Substitutions in a nanobody designed against a Nitrospirota helix-hairpin-helix protein

The target is the helix-hairpin-helix DNA-binding motif class 1 domain-containing protein from unclassified Nitrospirota.

Target sequence: MTLFCLMVFSWFLAAPAGAADQAVSAKTKTEKINLNQATAAEISALPGLGEKKAEAIVAYRTQNGPFASAEDLLKVKGIGEKLLEKIKPMITVEVKGADLPKTAK

Starting nanobody, numbered sequentially along the chain: QVQLQESGGGLVQSGGSLRLSCAASRNISDFALMGWYRQAPGNQRELVASILSDGRLSYVDSVKGRFTISRDIAENTVYLQMNSLNPEDTAVYYCKGILRGGDGLLFYWGKGTQVTVSS

The two are predicted to dock like this:
Amino acid sequence: MTLFCLMVFSWFLAAPAGAADQAVSAKTKTEKINLNQATAAEISALPGLGEKKAEAIVAYRTQNGPFASAEDLLKVKGIGEKLLEKIKPMITVEVKGADLPKTAK
Amino acid sequence: QVQLQESGGGLVQSGGSLRLSCAASRNISDFALMGWYRQAPGNQRELVASILSDGRLSYVDSVKGRFTISRDIAENTVYLQMNSLNPEDTAVYYCKGILRGGDGLLFYWGKGTQVTVSS
Repeated sequence: MTLFCLMVFSWFLAAPAGAADQAVSAKTKTEKINLNQATAAEISALPGLGEKKAEAIVAYRTQNGPFASAEDLLKVKGIGEKLLEKIKPMITVEVKGADLPKTAK
Repeated sequence: QVQLQESGGGLVQSGGSLRLSCAASRNISDFALMGWYRQAPGNQRELVASILSDGRLSYVDSVKGRFTISRDIAENTVYLQMNSLNPEDTAVYYCKGILRGGDGLLFYWGKGTQVTVSS
């Protein structure tokens, strides 16, 4: 009697206790594009940044090192003050990850 | 809430083909970017292919000519056709979507689908 009720719930709710529903993905909150880590394709998700400008941003950081501020974008050809103002709330230059300028282990 | 669900992974012989699907719970033309990423054991997740809201496609060099990203807006689905597979393509493949919202972007990931290419 009670055992079959558990089977029905198990099938509907899916996983055993330890597996918890693989919450579908939507753990991501409002985030910004990190200009120091994003690909040109991801940078192209920003309004007003076409393929050419996104590639210029990636090329700039490859040649000159990571951006220190959003205002450093003005150094990239094709990026003016109006465009910077539009995208500034959608970008970050926060540096994360192990491959940052670490000289010692 | 947005949900992305991958399917179509599996085991395939070297030289074979697979087609991955990513079904979205909302209109996929709303995403500024949708794309496929992959992660092999011990490696970082890497971009494979993407499609922008205007339909523009982008690929990592290692898959150009072998993989094709596409979408069916009526079905709210993005596809990755993978041809000429080799063992180095073995990874968990994730669907990603980027929406514009507020003063930032909203990033969404699927749970992933395993692709295993045997020699």

All structures and binding changes described here are computed predictions, not measurements.

In simulations of the complex, the binder variant F107→Y, in CDR3, is predicted to bind less favorably than the parent sequence (the best design so far). F107 rests against target E31 and I33, whereas the tyrosine variant has no reliable binding pose. The added hydroxyl may be hard to accommodate there.

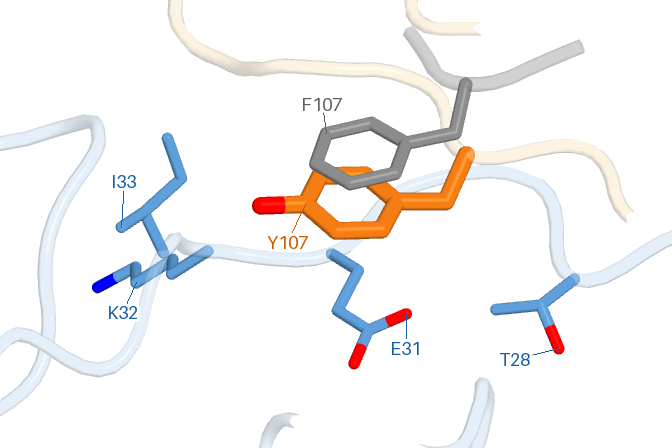
F107→Y, with the old side chain in gray, the new one in orange and target T28, E31, K32 and I33 in blue. Only one of the repeated predictions is pictured each time, with dashes for its possible hydrogen bonds; the text goes by what most predictions agree on, which may be fewer bonds.

The complex bearing R56→P in CDR2 and F107→N is predicted to be looser than the parent's, and its geometry is uncertain. Proline removes the side chain that meets target E51, and asparagine replaces the ring beside target I33 with a small amide. Either could be responsible.

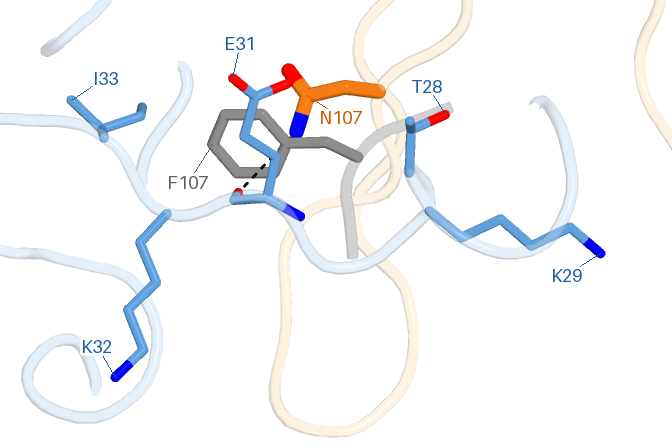
F107→N beside target E31, K32 and I33.

All told, the CDR3 variant G101→R is predicted to bind more strongly, and it becomes the parent sequence. The glycine only grazes target T30 and the arginine has no consistent partner, so direct contacts do not explain the gain.

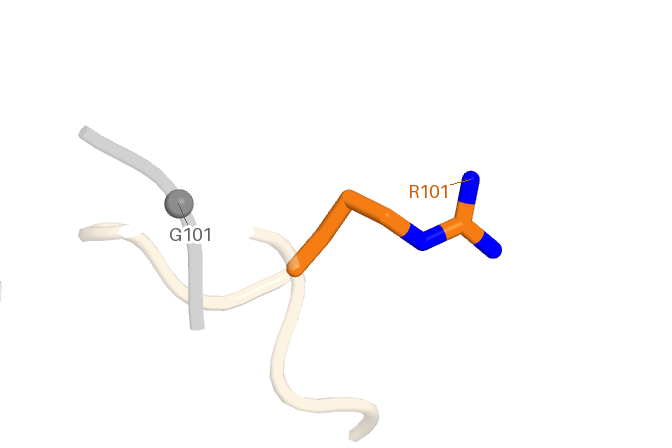
G101→R, with no target residue near enough to draw.

After D103→S in CDR3, the binder is expected to bind about as before, and the parent is retained. Both residues lie against target P89, suggesting that this contact needs no charge. Elsewhere, binder R56 loses a salt bridge to target E51 without evident net cost.

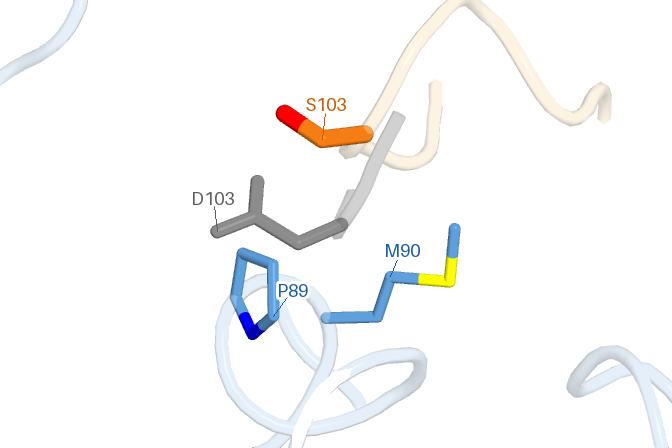
D103→S beside target P89 and M90.

In simulations, the CDR3 variant I98→F is computed to bind less favorably than the parent sequence. Isoleucine touches target A45, and phenylalanine also reaches I33 and E42, while binder L33 shifts from target E42 to A45. The broader contact does not help in this sequence, for reasons the contacts leave unclear.

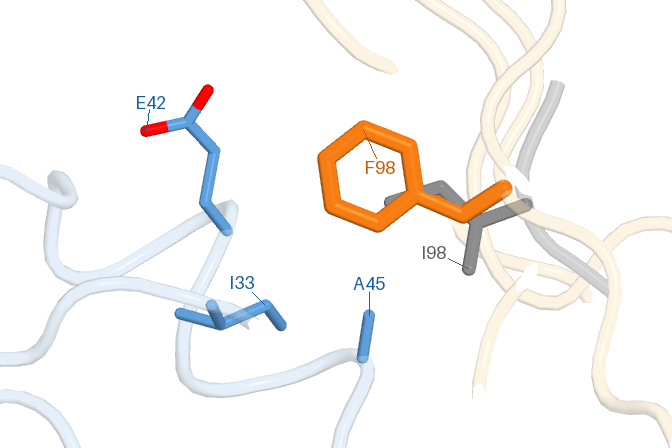
I98→F among target I33, E42 and A45.

With G104→A and F107→L, the modelled complex is far looser, and the binder cannot be placed with confidence. G104 in CDR3 only brushes target T30 and M90, but its flexibility may help shape the loop. Leucine may also cover target E31 and I33 less well than a flat ring. The two effects cannot be separated.

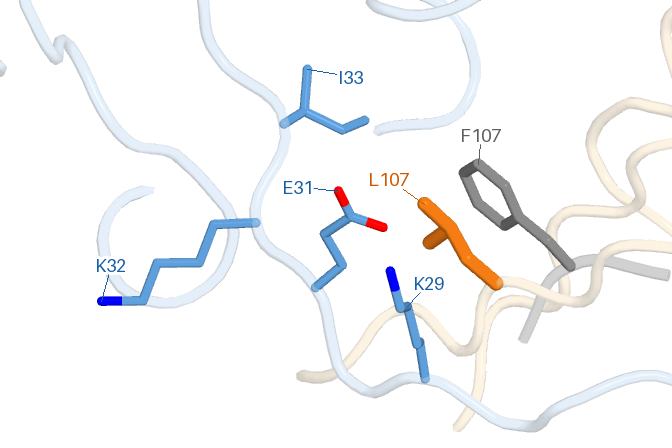
F107→L near target K29, E31, K32 and I33.

Overall, the variant combining L33→Y in CDR1 with F107→K is expected to bind much more weakly, and it has no dependable pose. Binder L33 lies on the target helix at A41 and E42, where tyrosine may be too bulky. Lysine, for its part, would bring a charge close to the nonpolar target I33.

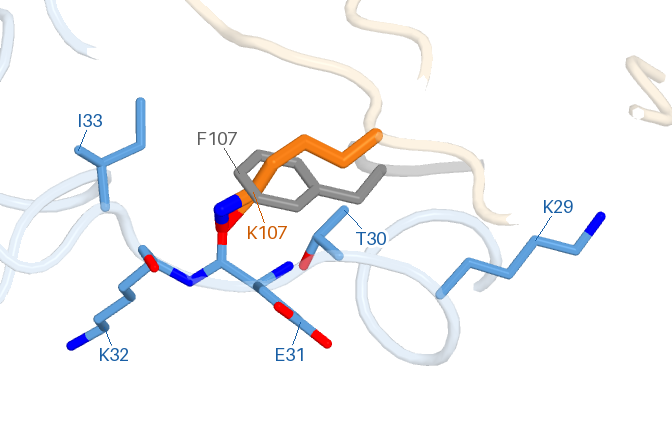
F107→K alongside target K29 through I33.

After A32→T in CDR1, the binder is predicted to bind more loosely. Alanine sits against target A45, and threonine hydrogen bonds to that residue's backbone. Binder L33 moves from target E42 to A45 and binder R100 gains target M90, but binder I98 loses A45 and the R56 salt bridge to target E51 breaks. This rearrangement may cost more than the new bond provides.

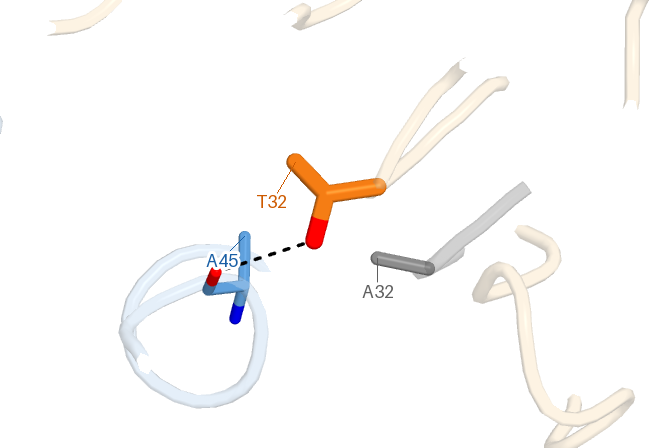
A32→T next to target A45.

The simulated variant with I98→W and D103→M is predicted to bind far less favorably than the parent, and its placement is unresolved. Tryptophan may be too large for the space isoleucine occupies by target A45, although methionine in place of the aspartate at target P89 could contribute.

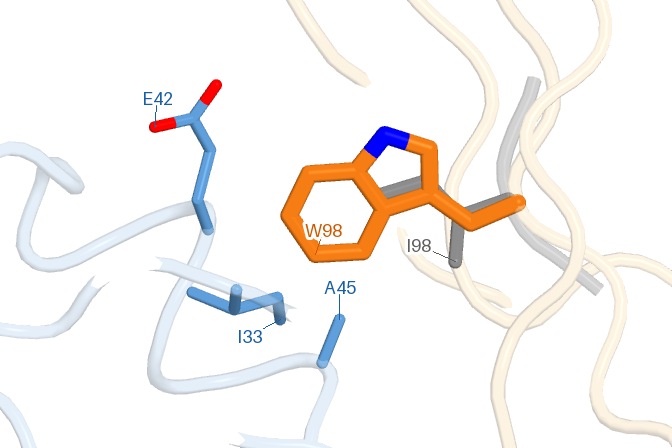
I98→W among target I33, E42 and A45.

The complex carrying L106→I and F107→T in CDR3 is expected to be much looser, with no well-defined arrangement. In the parent, L106 merely skims target K29 while F107 covers E31 and I33. Loss of the ring is therefore the more plausible cause, though it is not tested alone here.

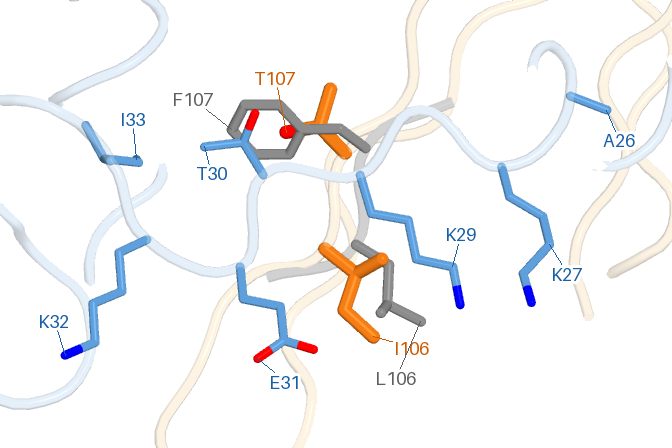
L106→I and F107→T near target A26, K27 and K29 through I33.

All told, the CDR2 variant L52→H is predicted to bind more strongly, and it is carried forward. Leucine simply leans on target S44. Histidine contacts both A41 and S44, hydrogen bonding to S44 and to the A41 backbone. A polar ring seems to suit this stretch of helix, whose small side chains leave the backbone accessible.

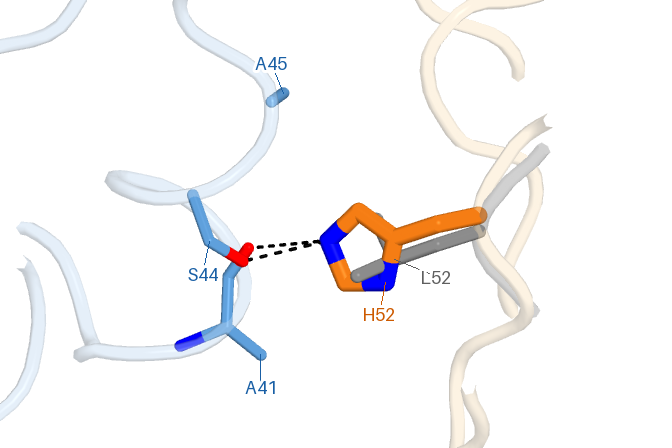
L52→H beside target A41, S44 and A45.

After D54→N in CDR2 and R100→H in CDR3, the binder is expected to bind tighter, and both substitutions enter the parent sequence. Neither residue at 54 contacts the target consistently. H100, like the arginine, hydrogen bonds to the target A45 backbone and rests on P47. These unchanged contacts do not reveal which substitution helps, or why.

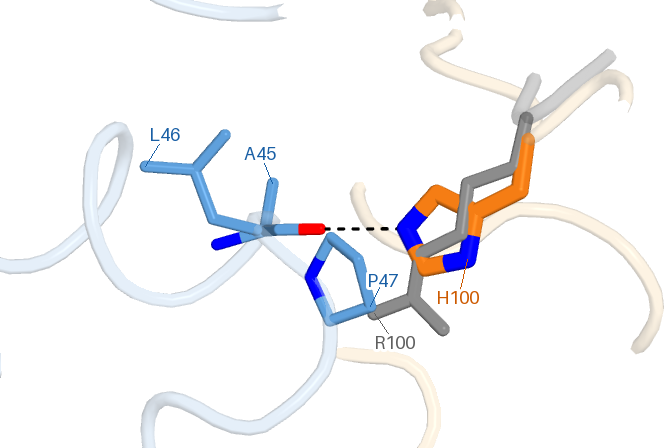
R100→H beside target A45, L46 and P47.

In simulations, D103→S on this newer parent leaves predicted binding about as favorable, and it is not adopted. The pose shifts, and the aspartate's contact with target P89 gives way to glancing contacts with P89 and M90. This side chain appears to contribute little.

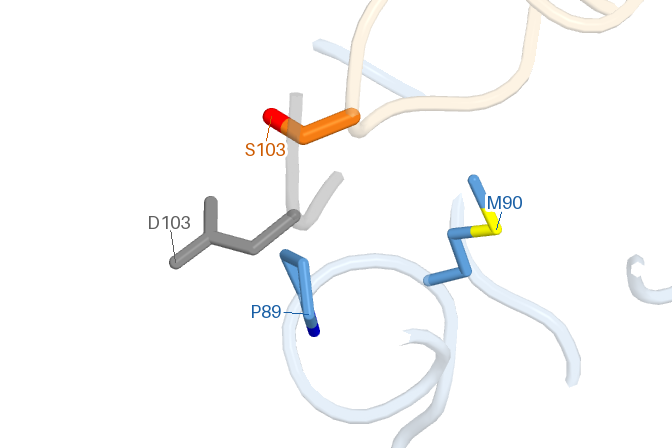
D103→S near target P89 and M90.

The complex bearing I98→F and H100→I is predicted to be tighter, and this variant becomes the parent sequence. F98 extends the contact at target A45 to I33 and E42. I100 gives up the A45 hydrogen bond and the P47 contact to lie against the nonpolar target M90. As the pose shifts, binder L105 gains side-chain packing with target E31 and K32, binder L33 trades target E42 for A45, and binder D103 eases off target P89. Since I98→F alone is unfavorable in an earlier parent, its effect may depend on I100 or on the intervening substitutions, or I100 may supply the gain itself.

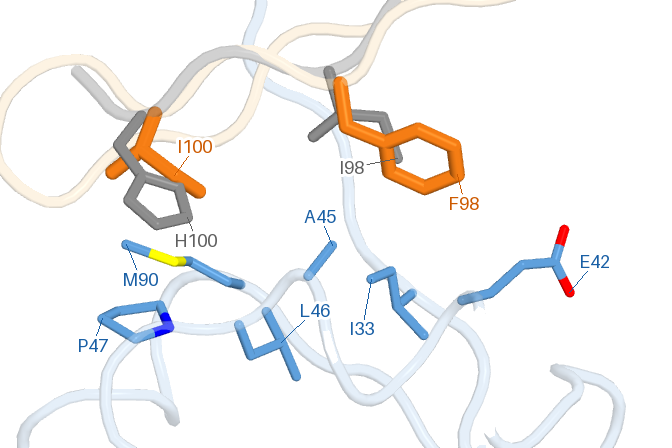
I98→F and H100→I among target I33, E42, A45, P47 and M90.

Overall, the L33→S variant is expected to bind far more weakly. Leucine presses against target A45, and with serine no trustworthy pose emerges. A small polar side chain probably leaves this nonpolar patch of helix poorly covered.

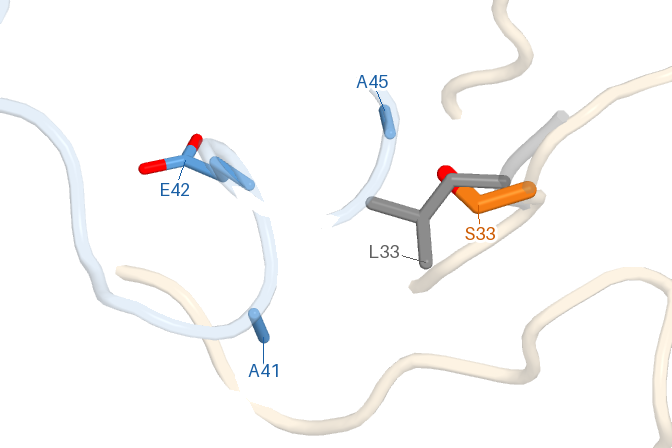
L33→S laid onto the parent's pose, with target A41, E42 and A45.

After L106→S, the binder is predicted to bind about as before, so leucine stays. Its contact with target T30 is replaced by slight contacts with T28, K29 and E31, suggesting that hydrophobic bulk is dispensable here.

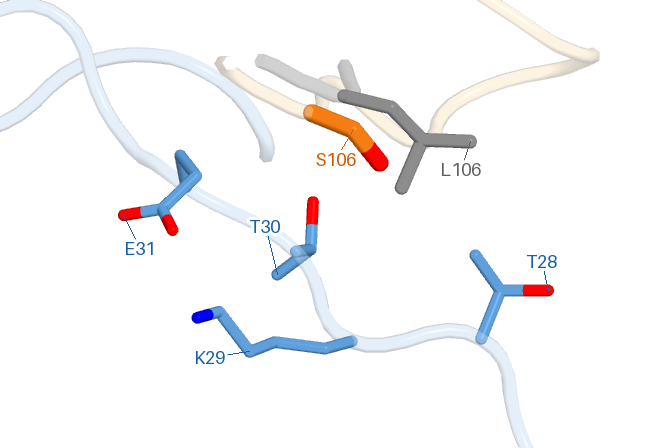
L106→S alongside target T28 through E31.

In simulations, the CDR3 variant L105→V is computed to bind about as favorably as the parent, which is kept. Valine preserves the backbone-to-backbone hydrogen bond with target E31 and the contacts with I33 and M90, but no longer packs against E31 and K32. Gains elsewhere may compensate: binder I100 meets target P47, binder L106 meets target T28, and binder D103 forms a backbone hydrogen bond to target T30.

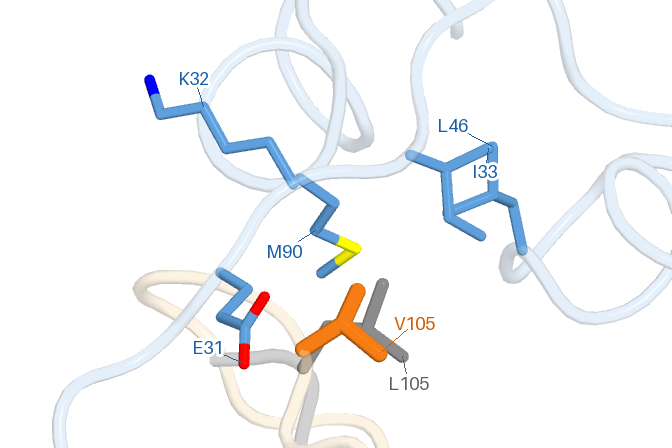
L105→V among target E31, K32, I33, L46 and M90.

The complex with D103→N is expected to be about as tight as the parent's, and the aspartate remains. Both residues only graze target P89 and M90, which again suggests that the charge matters little.

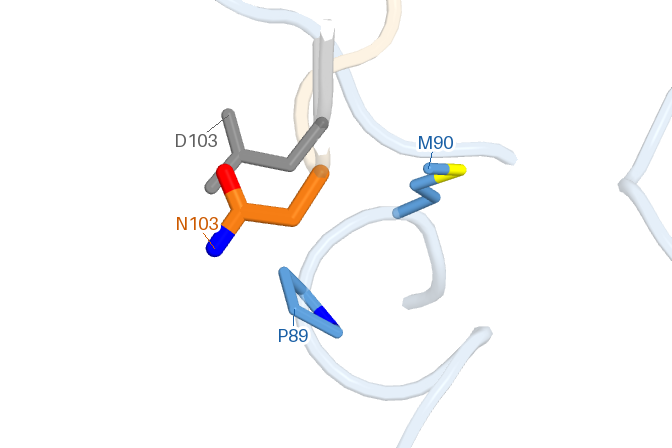
D103→N beside target P89 and M90.

The best design overall carries L52→H, D54→N, I98→F, R100→I (by way of histidine) and G101→R. It is predicted to bind far more strongly than the starting nanobody, with a confidently modelled interface.

Final sequence: QVQLQESGGGLVQSGGSLRLSCAASRNISDFALMGWYRQAPGNQRELVASIHSNGRLSYVDSVKGRFTISRDIAENTVYLQMNSLNPEDTAVYYCKGFLIRGDGLLFYWGKGTQVTVSS

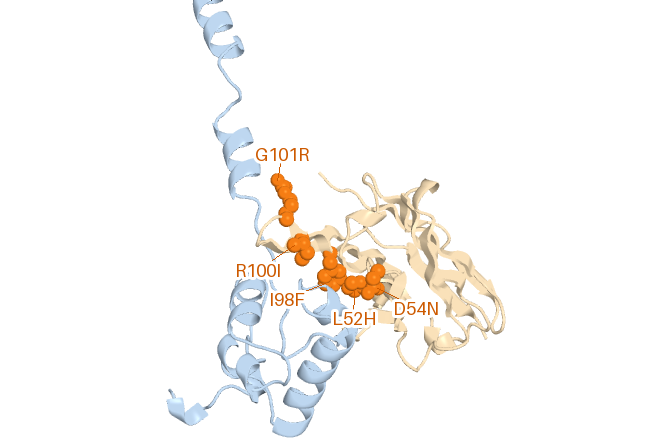
The final complex, with the target in pale blue, the binder in pale orange and side chains that differ from the start as orange spheres.

The predictions favor a binder that covers target I33, A45 and M90 with nonpolar side chains. Phenylalanine is preferred at binder 107, where every variant replacing it fares worse, although only tyrosine is tested alone. Binder 33 favors leucine over serine, and 32 favors alanine over threonine. F98 and I100 are favored as a pair, and either leucine or valine serves at 105, whose backbone bonds to target E31.

Around this core, the models favor histidine at binder 52, hydrogen bonding at target S44. Binder framework residues Y37 and L47, never varied, meet target E42, and binder R56 pairs with target E51. Binder R101 and N54 accompany predicted gains without steady contacts, while 103 and 106 tolerate small polar residues. The predictions argue against polar or charged replacements for F107 and serine at 33 and, less certainly, against tryptophan at 98.